User: I have a 64-residue minibinder against an SF0329 family protein from Clostridium tetani.

Target: MKKRLEEGIFDVWQFTDAVEKFLNLNIRDSLTSKNLLIRLLTIVDRRVGIRILKKIMNSISEQPIWLQYFYKLRLQAEEVVSYGQ

Starting binder: MTEEELVKKMRKFSDAMSDYLDEAAERGGPPSQEVSLELFEAMLEFQKAVMAFIKEFKEEEEES

Structure prediction before any mutation:
Amino acid sequence: MKKRLEEGIFDVWQFTDAVEKFLNLNIRDSLTSKNLLIRLLTIVDRRVGIRILKKIMNSISEQPIWLQYFYKLRLQAEEVVSYGQ
Amino acid sequence: MTEEELVKKMRKFSDAMSDYLDEAAERGGPPSQEVSLELFEAMLEFQKAVMAFIKEFKEEEEES
């Protein structure tokens, strides 16, 4: 179960359950959840601003690579990186 | 699926979650069936996209 989730293997039931739990958690508790799907939900939640996203950066390297990808995707969606514009 | 399409589904889902929580807070109880169904639909779309992208990502990792 937990090993498969670290590899990104889950079903719709696990995802739905995670969403239900996430909607009943405050952001502080969701940030420290051991459920990787809840951590994904925290990363994509618009209530999580750039300040919190930067705090997650310090620990994201310890997470599964697929979760790190979604973290990077969220940063790109929230930040306008103008290195040539 | 492109990253742009994934981002769109991600935002739609995040917006639906915000709408759900806002209505729940306003009503002091469960949101309407309409808001709940909208969240469920957005969740299914995003969940499918997440699973598809992770599968693609793992296949690329194995090649490198």

How does it sit?

Expert: All structures and binding effects here are computed by scoring modelled interfaces, not measured. Two binder helices cover a largely hydrophobic surface. On the first, Leu6, Met10, Phe13 and Met17 run from target Leu73 past Val44 and Leu41 to Leu23. On the second, Met43, Phe46, Val50 and Ile54 cover a patch including target Phe10, Phe15, Trp66 and Phe70. This design is the first template, the running best against which a trial is compared.

User: What do the swaps L21F and E61Q do?

Expert: They rank about level with the template, which stays. Binder Phe21 keeps leucine's contacts with target Leu23 and Arg47 and adds Phe22, while Gln61 gives up a marginal contact with target Ile65.

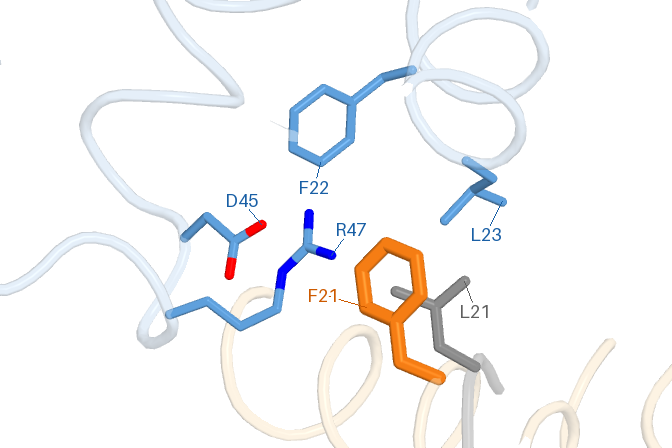
L21F beside target Phe22, Leu23 and Arg47, with the old side chain gray, the new one orange and target residues blue. Dashes in these pictures mark polar contacts in a single prediction; the text goes by what most predictions agree on, which may be fewer bonds.

User: And Y20R with L21E?

Expert: That pair scores below the template. Both positions still touch target Leu23, and binder Glu21 forms a salt bridge with target Arg47. It also sits near target Asp45, so repulsion and lost hydrophobic surface may outweigh the bridge.

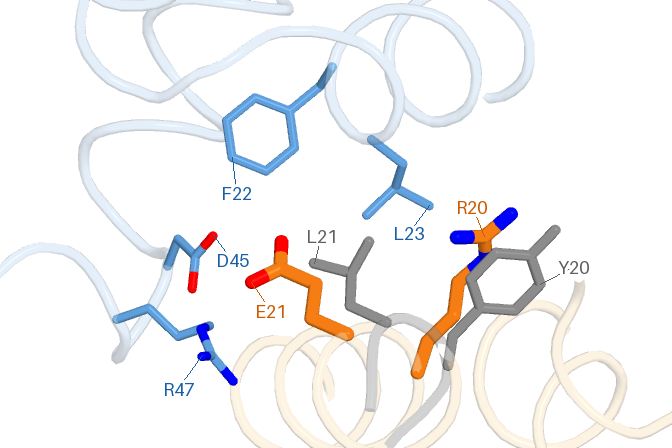
L21E and Y20R with target Leu23, Asp45 and Arg47.

User: How about R11Y, Q47F and F57L?

Expert: The modelled interaction gets stronger, and this becomes the template. Binder Arg11 hydrogen-bonds to the backbone of target Ala77, whereas Tyr11 lies against target Arg46, Arg74 and Ala77 and bonds to Glu78. Binder Phe47 keeps target Val12 and Phe15 and adds Phe10 and Asp11, plausibly suiting that aromatic patch. Binder position 57 trades target Ile65 for Trp66 and Tyr69. No single swap can take the credit.

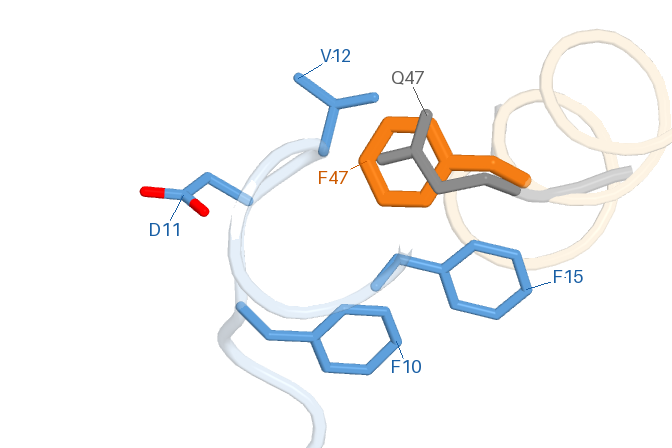
Q47F among target Phe10, Asp11, Val12 and Phe15.

User: What happens with I54E and L57N?

Expert: The trial ranks far worse. Binder Ile54 rests on target Gly8, Phe10 and Trp66, but Glu54 meets only target Tyr69. Binder Asn57 loses leucine's hold on target Trp66 and Tyr69, and the binder shifts position. These polar side chains probably cover the rings poorly.

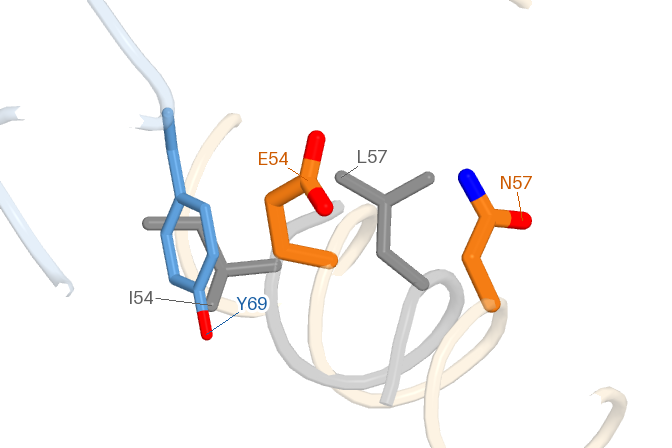
I54E and L57N near target Tyr69, with the old binder laid onto the new pose.

User: What about M51Q with F53Q?

Expert: This is computed to be favorable, and both swaps join the template. Binder Gln51 touches target Phe10 as methionine does. Binder Gln53 keeps target Tyr69 and adds Phe70, while binder Leu6 gains target Tyr69. Removing the ring may let the helices settle better there.

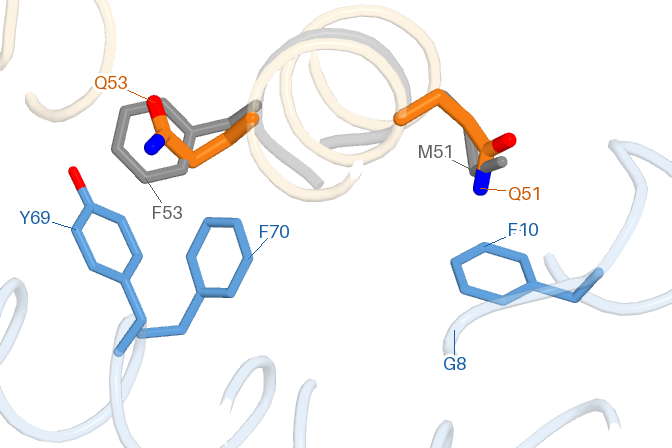
F53Q and M51Q with target Phe10, Tyr69 and Phe70.

User: And Y11K plus Y20W?

Expert: They are predicted to be tolerated, with no gain, so the template stays. Binder Lys11 loses the bond to target Glu78 and only grazes Ala77 and Val81, while binder Trp20 takes over tyrosine's contact with target Leu23. This suggests the Glu78 bond is dispensable.

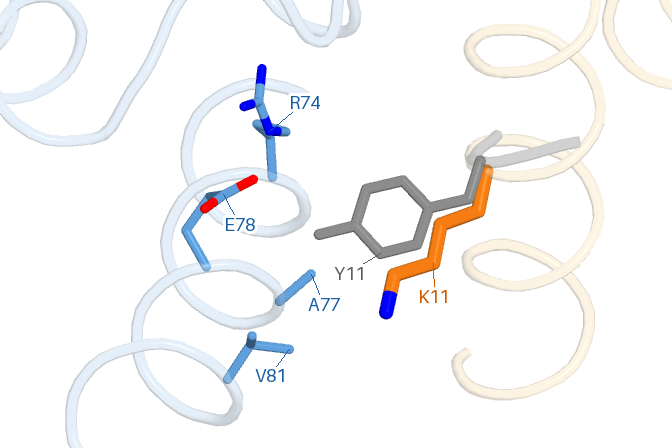
Y11K near target Ala77, Glu78 and Val81.

User: How do S14I and Q53F fare?

Expert: They score far below the template. Binder Ser14 hydrogen-bonds to the backbone of target Val44 and Arg46; isoleucine touches both but has no hydroxyl to bond with. Binder Phe53 loses target Phe70, undoing part of an earlier change. Either swap could contribute.

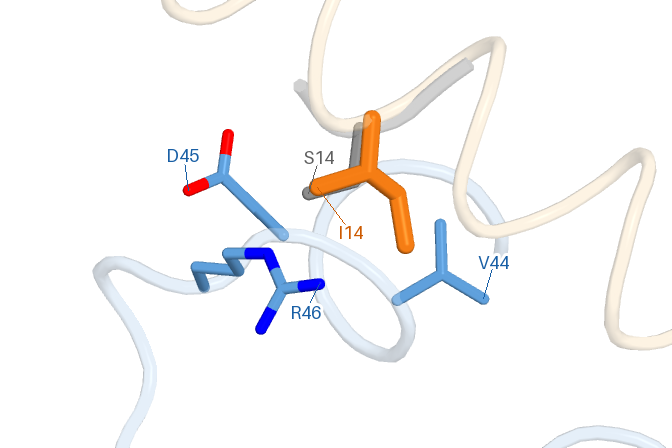
S14I beside target Val44, Asp45 and Arg46.

User: What of F47R and V50R?

Expert: These are predicted to be severely damaging. In the template, binder Phe47 covers target Phe10, Val12 and Phe15, and binder Val50 meets target Leu40 and Phe70. The variant cannot be placed reliably, so its contacts are unknown, but burying two charges in this hydrophobic patch is a likely cause.

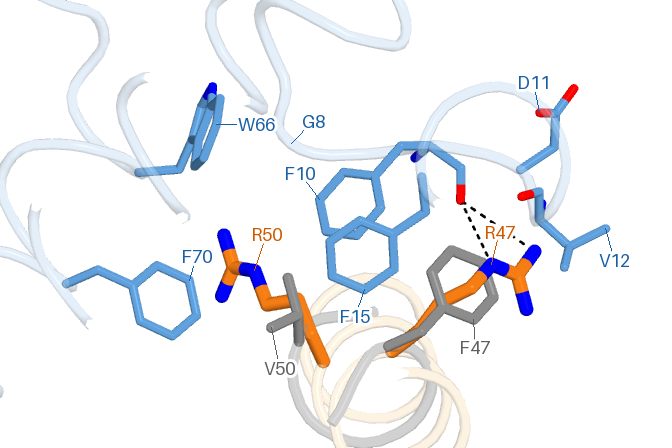
F47R and V50R with target Phe10, Phe15, Trp66 and Phe70.

User: And S14D with Q53T?

Expert: The ranking is essentially unchanged, and neither is kept. Binder Asp14 retains the backbone bond to target Arg46 and adds a salt bridge to it, but loses the Val44 bond and approaches the target's negative Asp45. These effects may cancel. Binder Thr53 preserves contact with target Tyr69 and Phe70.

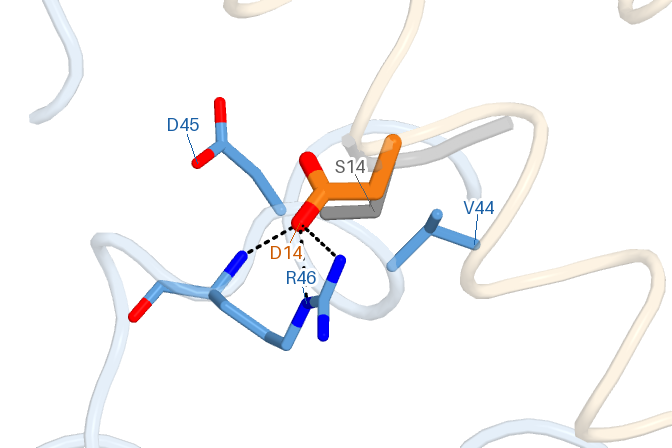
S14D beside target Val44, Asp45 and Arg46.

User: What do F47Y and V50L give?

Expert: They score alongside the template, which stays. Binder Tyr47 keeps the ring's contacts and adds hydrogen bonds to the backbone of target Phe10 and Val12. Binder Leu50 reaches target Phe10 and Phe15 as well as Leu40 and Phe70. The contacts don't explain why nothing is gained.

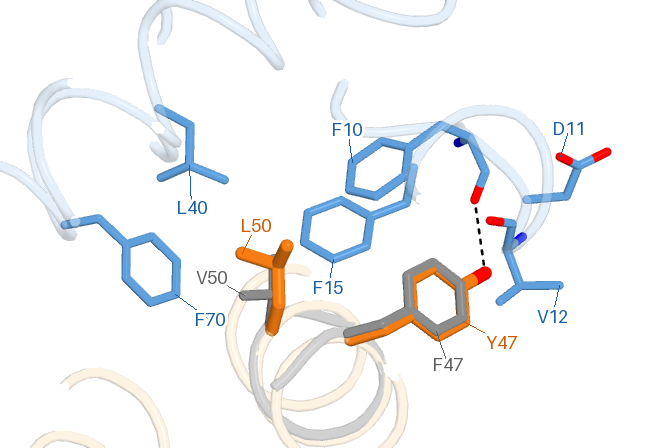
F47Y and V50L among target Phe10, Val12, Phe15, Leu40 and Phe70.

User: How about Q53L and K58M?

Expert: The modelled interaction gets weaker. Binder Leu53 still meets target Tyr69 and Phe70, but binder Met58 cannot make lysine's hydrogen bond to the backbone of target Glu7. That loss may be responsible, though position 53 may also prefer a polar side chain.

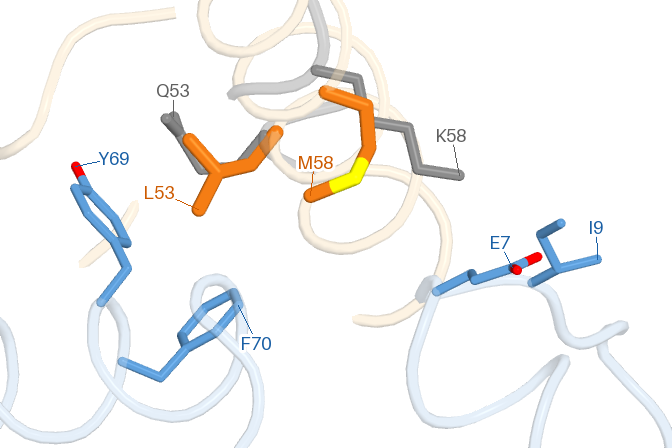
Q53L and K58M with target Glu7, Tyr69 and Phe70.

User: And E3S with F13H?

Expert: This trial is computed to be unfavorable. Binder Ser3 seems too short to keep glutamate's bond to target Tyr69 or much contact with Leu73. Binder Phe13 lies against target Phe15, Val19 and Leu41, whereas the smaller, more polar histidine only brushes the last two.

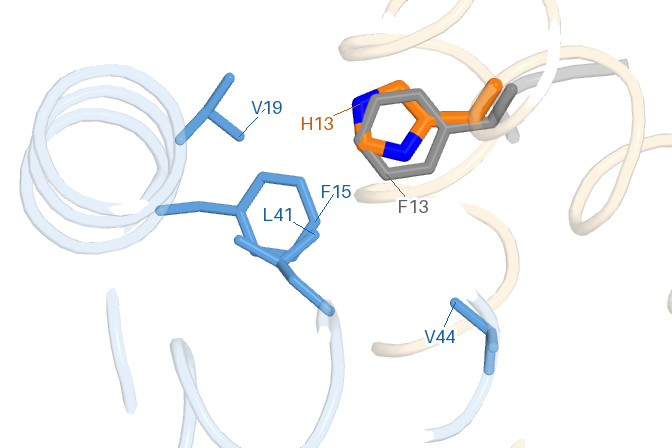
F13H near target Phe15, Val19 and Leu41.

User: What about E3Q and K58R?

Expert: They are computed to be neutral and are not carried forward. Binder Gln3 still bonds to target Tyr69 and touches Leu73, and binder Arg58 still bonds to the backbone of target Glu7. At position 3, reach and hydrogen bonding seem to matter more than charge.

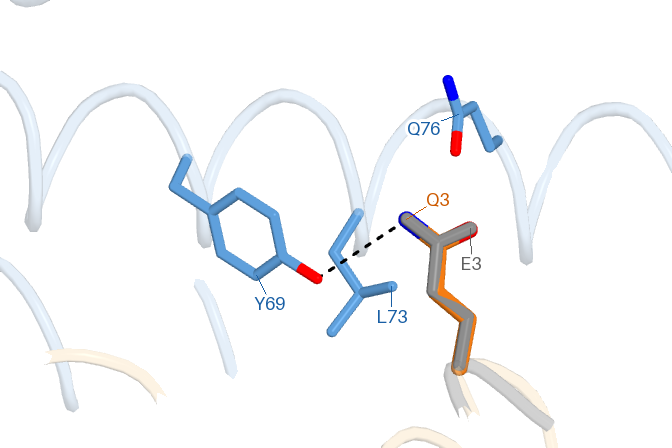
E3Q beside target Tyr69, Leu73 and Gln76.

User: How do S18I and E63N fare?

Expert: This design scores above the template and replaces it. Binder Ser18 has no lasting contact, while Ile18 leans on target Arg46 and Arg47, probably using their hydrocarbon stems. Binder position 63 stays free of the target either way, so S18I is the likelier contributor, though it is not tested alone.

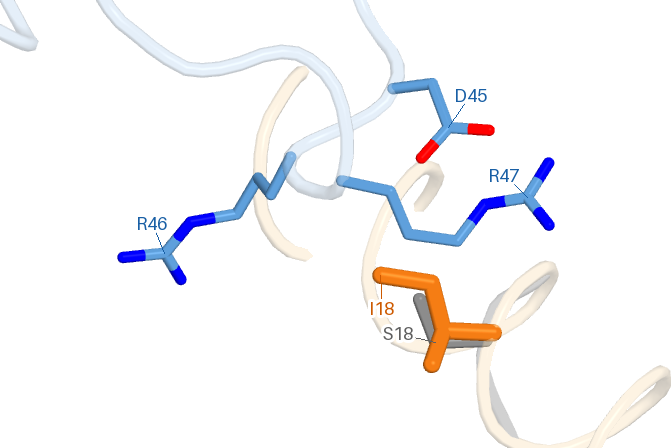
S18I with target Asp45, Arg46 and Arg47.

User: And S14K with F47D?

Expert: The pair ranks far worse, and no trustworthy placement emerges from which to read contacts. Presumably lysine fits poorly where binder Ser14 bonds beside the target's positive Arg46, and aspartate puts a charge where binder Phe47 covers target Phe10 and Phe15.

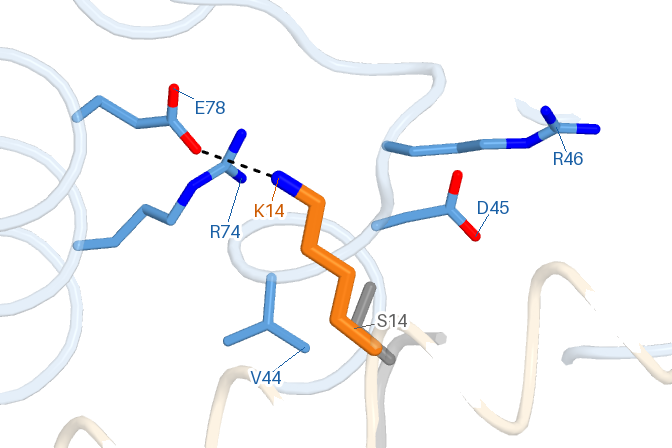
S14K near target Val44, Arg46, Arg74 and Glu78.

User: What do S14T and I18V do?

Expert: They are predicted to be damaging. Binder Thr14 touches target Val44 and Asp45 but, despite its hydroxyl, loses serine's backbone bonds, perhaps because its branch gets in the way. The shorter binder Val18 loses target Arg47 and scarcely reaches Arg46.

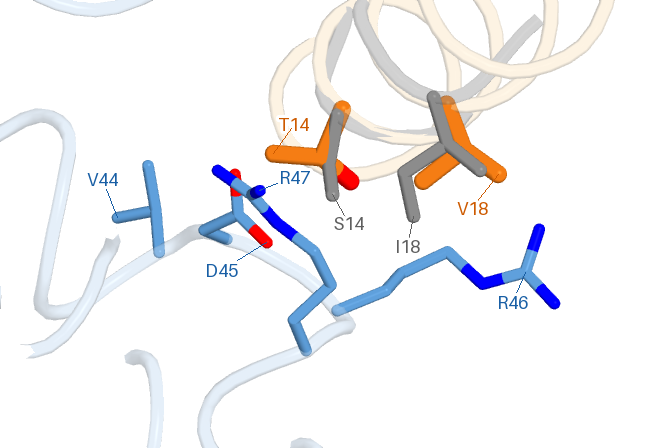
S14T and I18V with target Val44, Asp45, Arg46 and Arg47.

User: Which design is best overall?

Expert: The one carrying R11Y, S18I, Q47F, M51Q, F53Q, F57L and E63N. It ranks far better than the start, and its interface is predicted with confidence.

Final binder: MTEEELVKKMYKFSDAMIDYLDEAAERGGPPSQEVSLELFEAMLEFFKAVQAQIKELKEEEENS

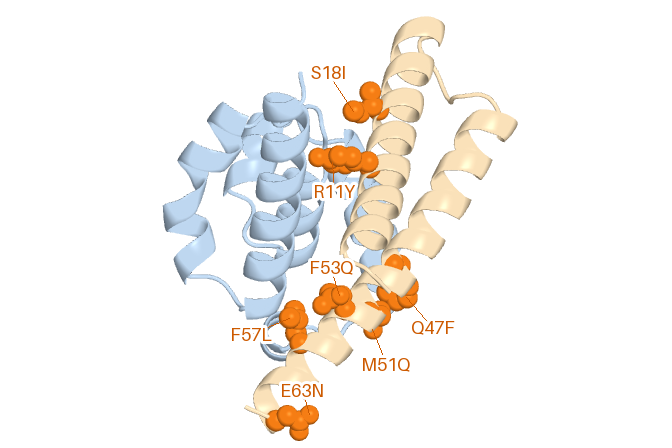
The final complex, with the target pale blue, the binder pale orange and side chains that differ from the start as orange spheres.

User: What does this target want from a binder?

Expert: The swaps come in groups, so preferences at single positions are inferences. On the binder's second helix, the predictions favor hydrophobic cover for target Phe10, Phe15, Trp66 and Phe70: Phe or Tyr at 47, Val or Leu at 50, Ile at 54 and Leu at 57. They also favor polar Gln or Thr at 53, and Lys or Arg at 58 to bond with the backbone of target Glu7.

On the first helix, they favor Glu or Gln at 3, Phe at 13 and Ile at 18. Position 14 does best with a small side chain that bonds to the backbone of target Arg46, Ser or Asp, while positions 11 and 20 appear more permissive.

The predictions argue against charges at binder positions 47, 50 and 54, an acid at 21 near target Asp45, branched or long side chains at 14, and shorter ones at 3, 13 and 18.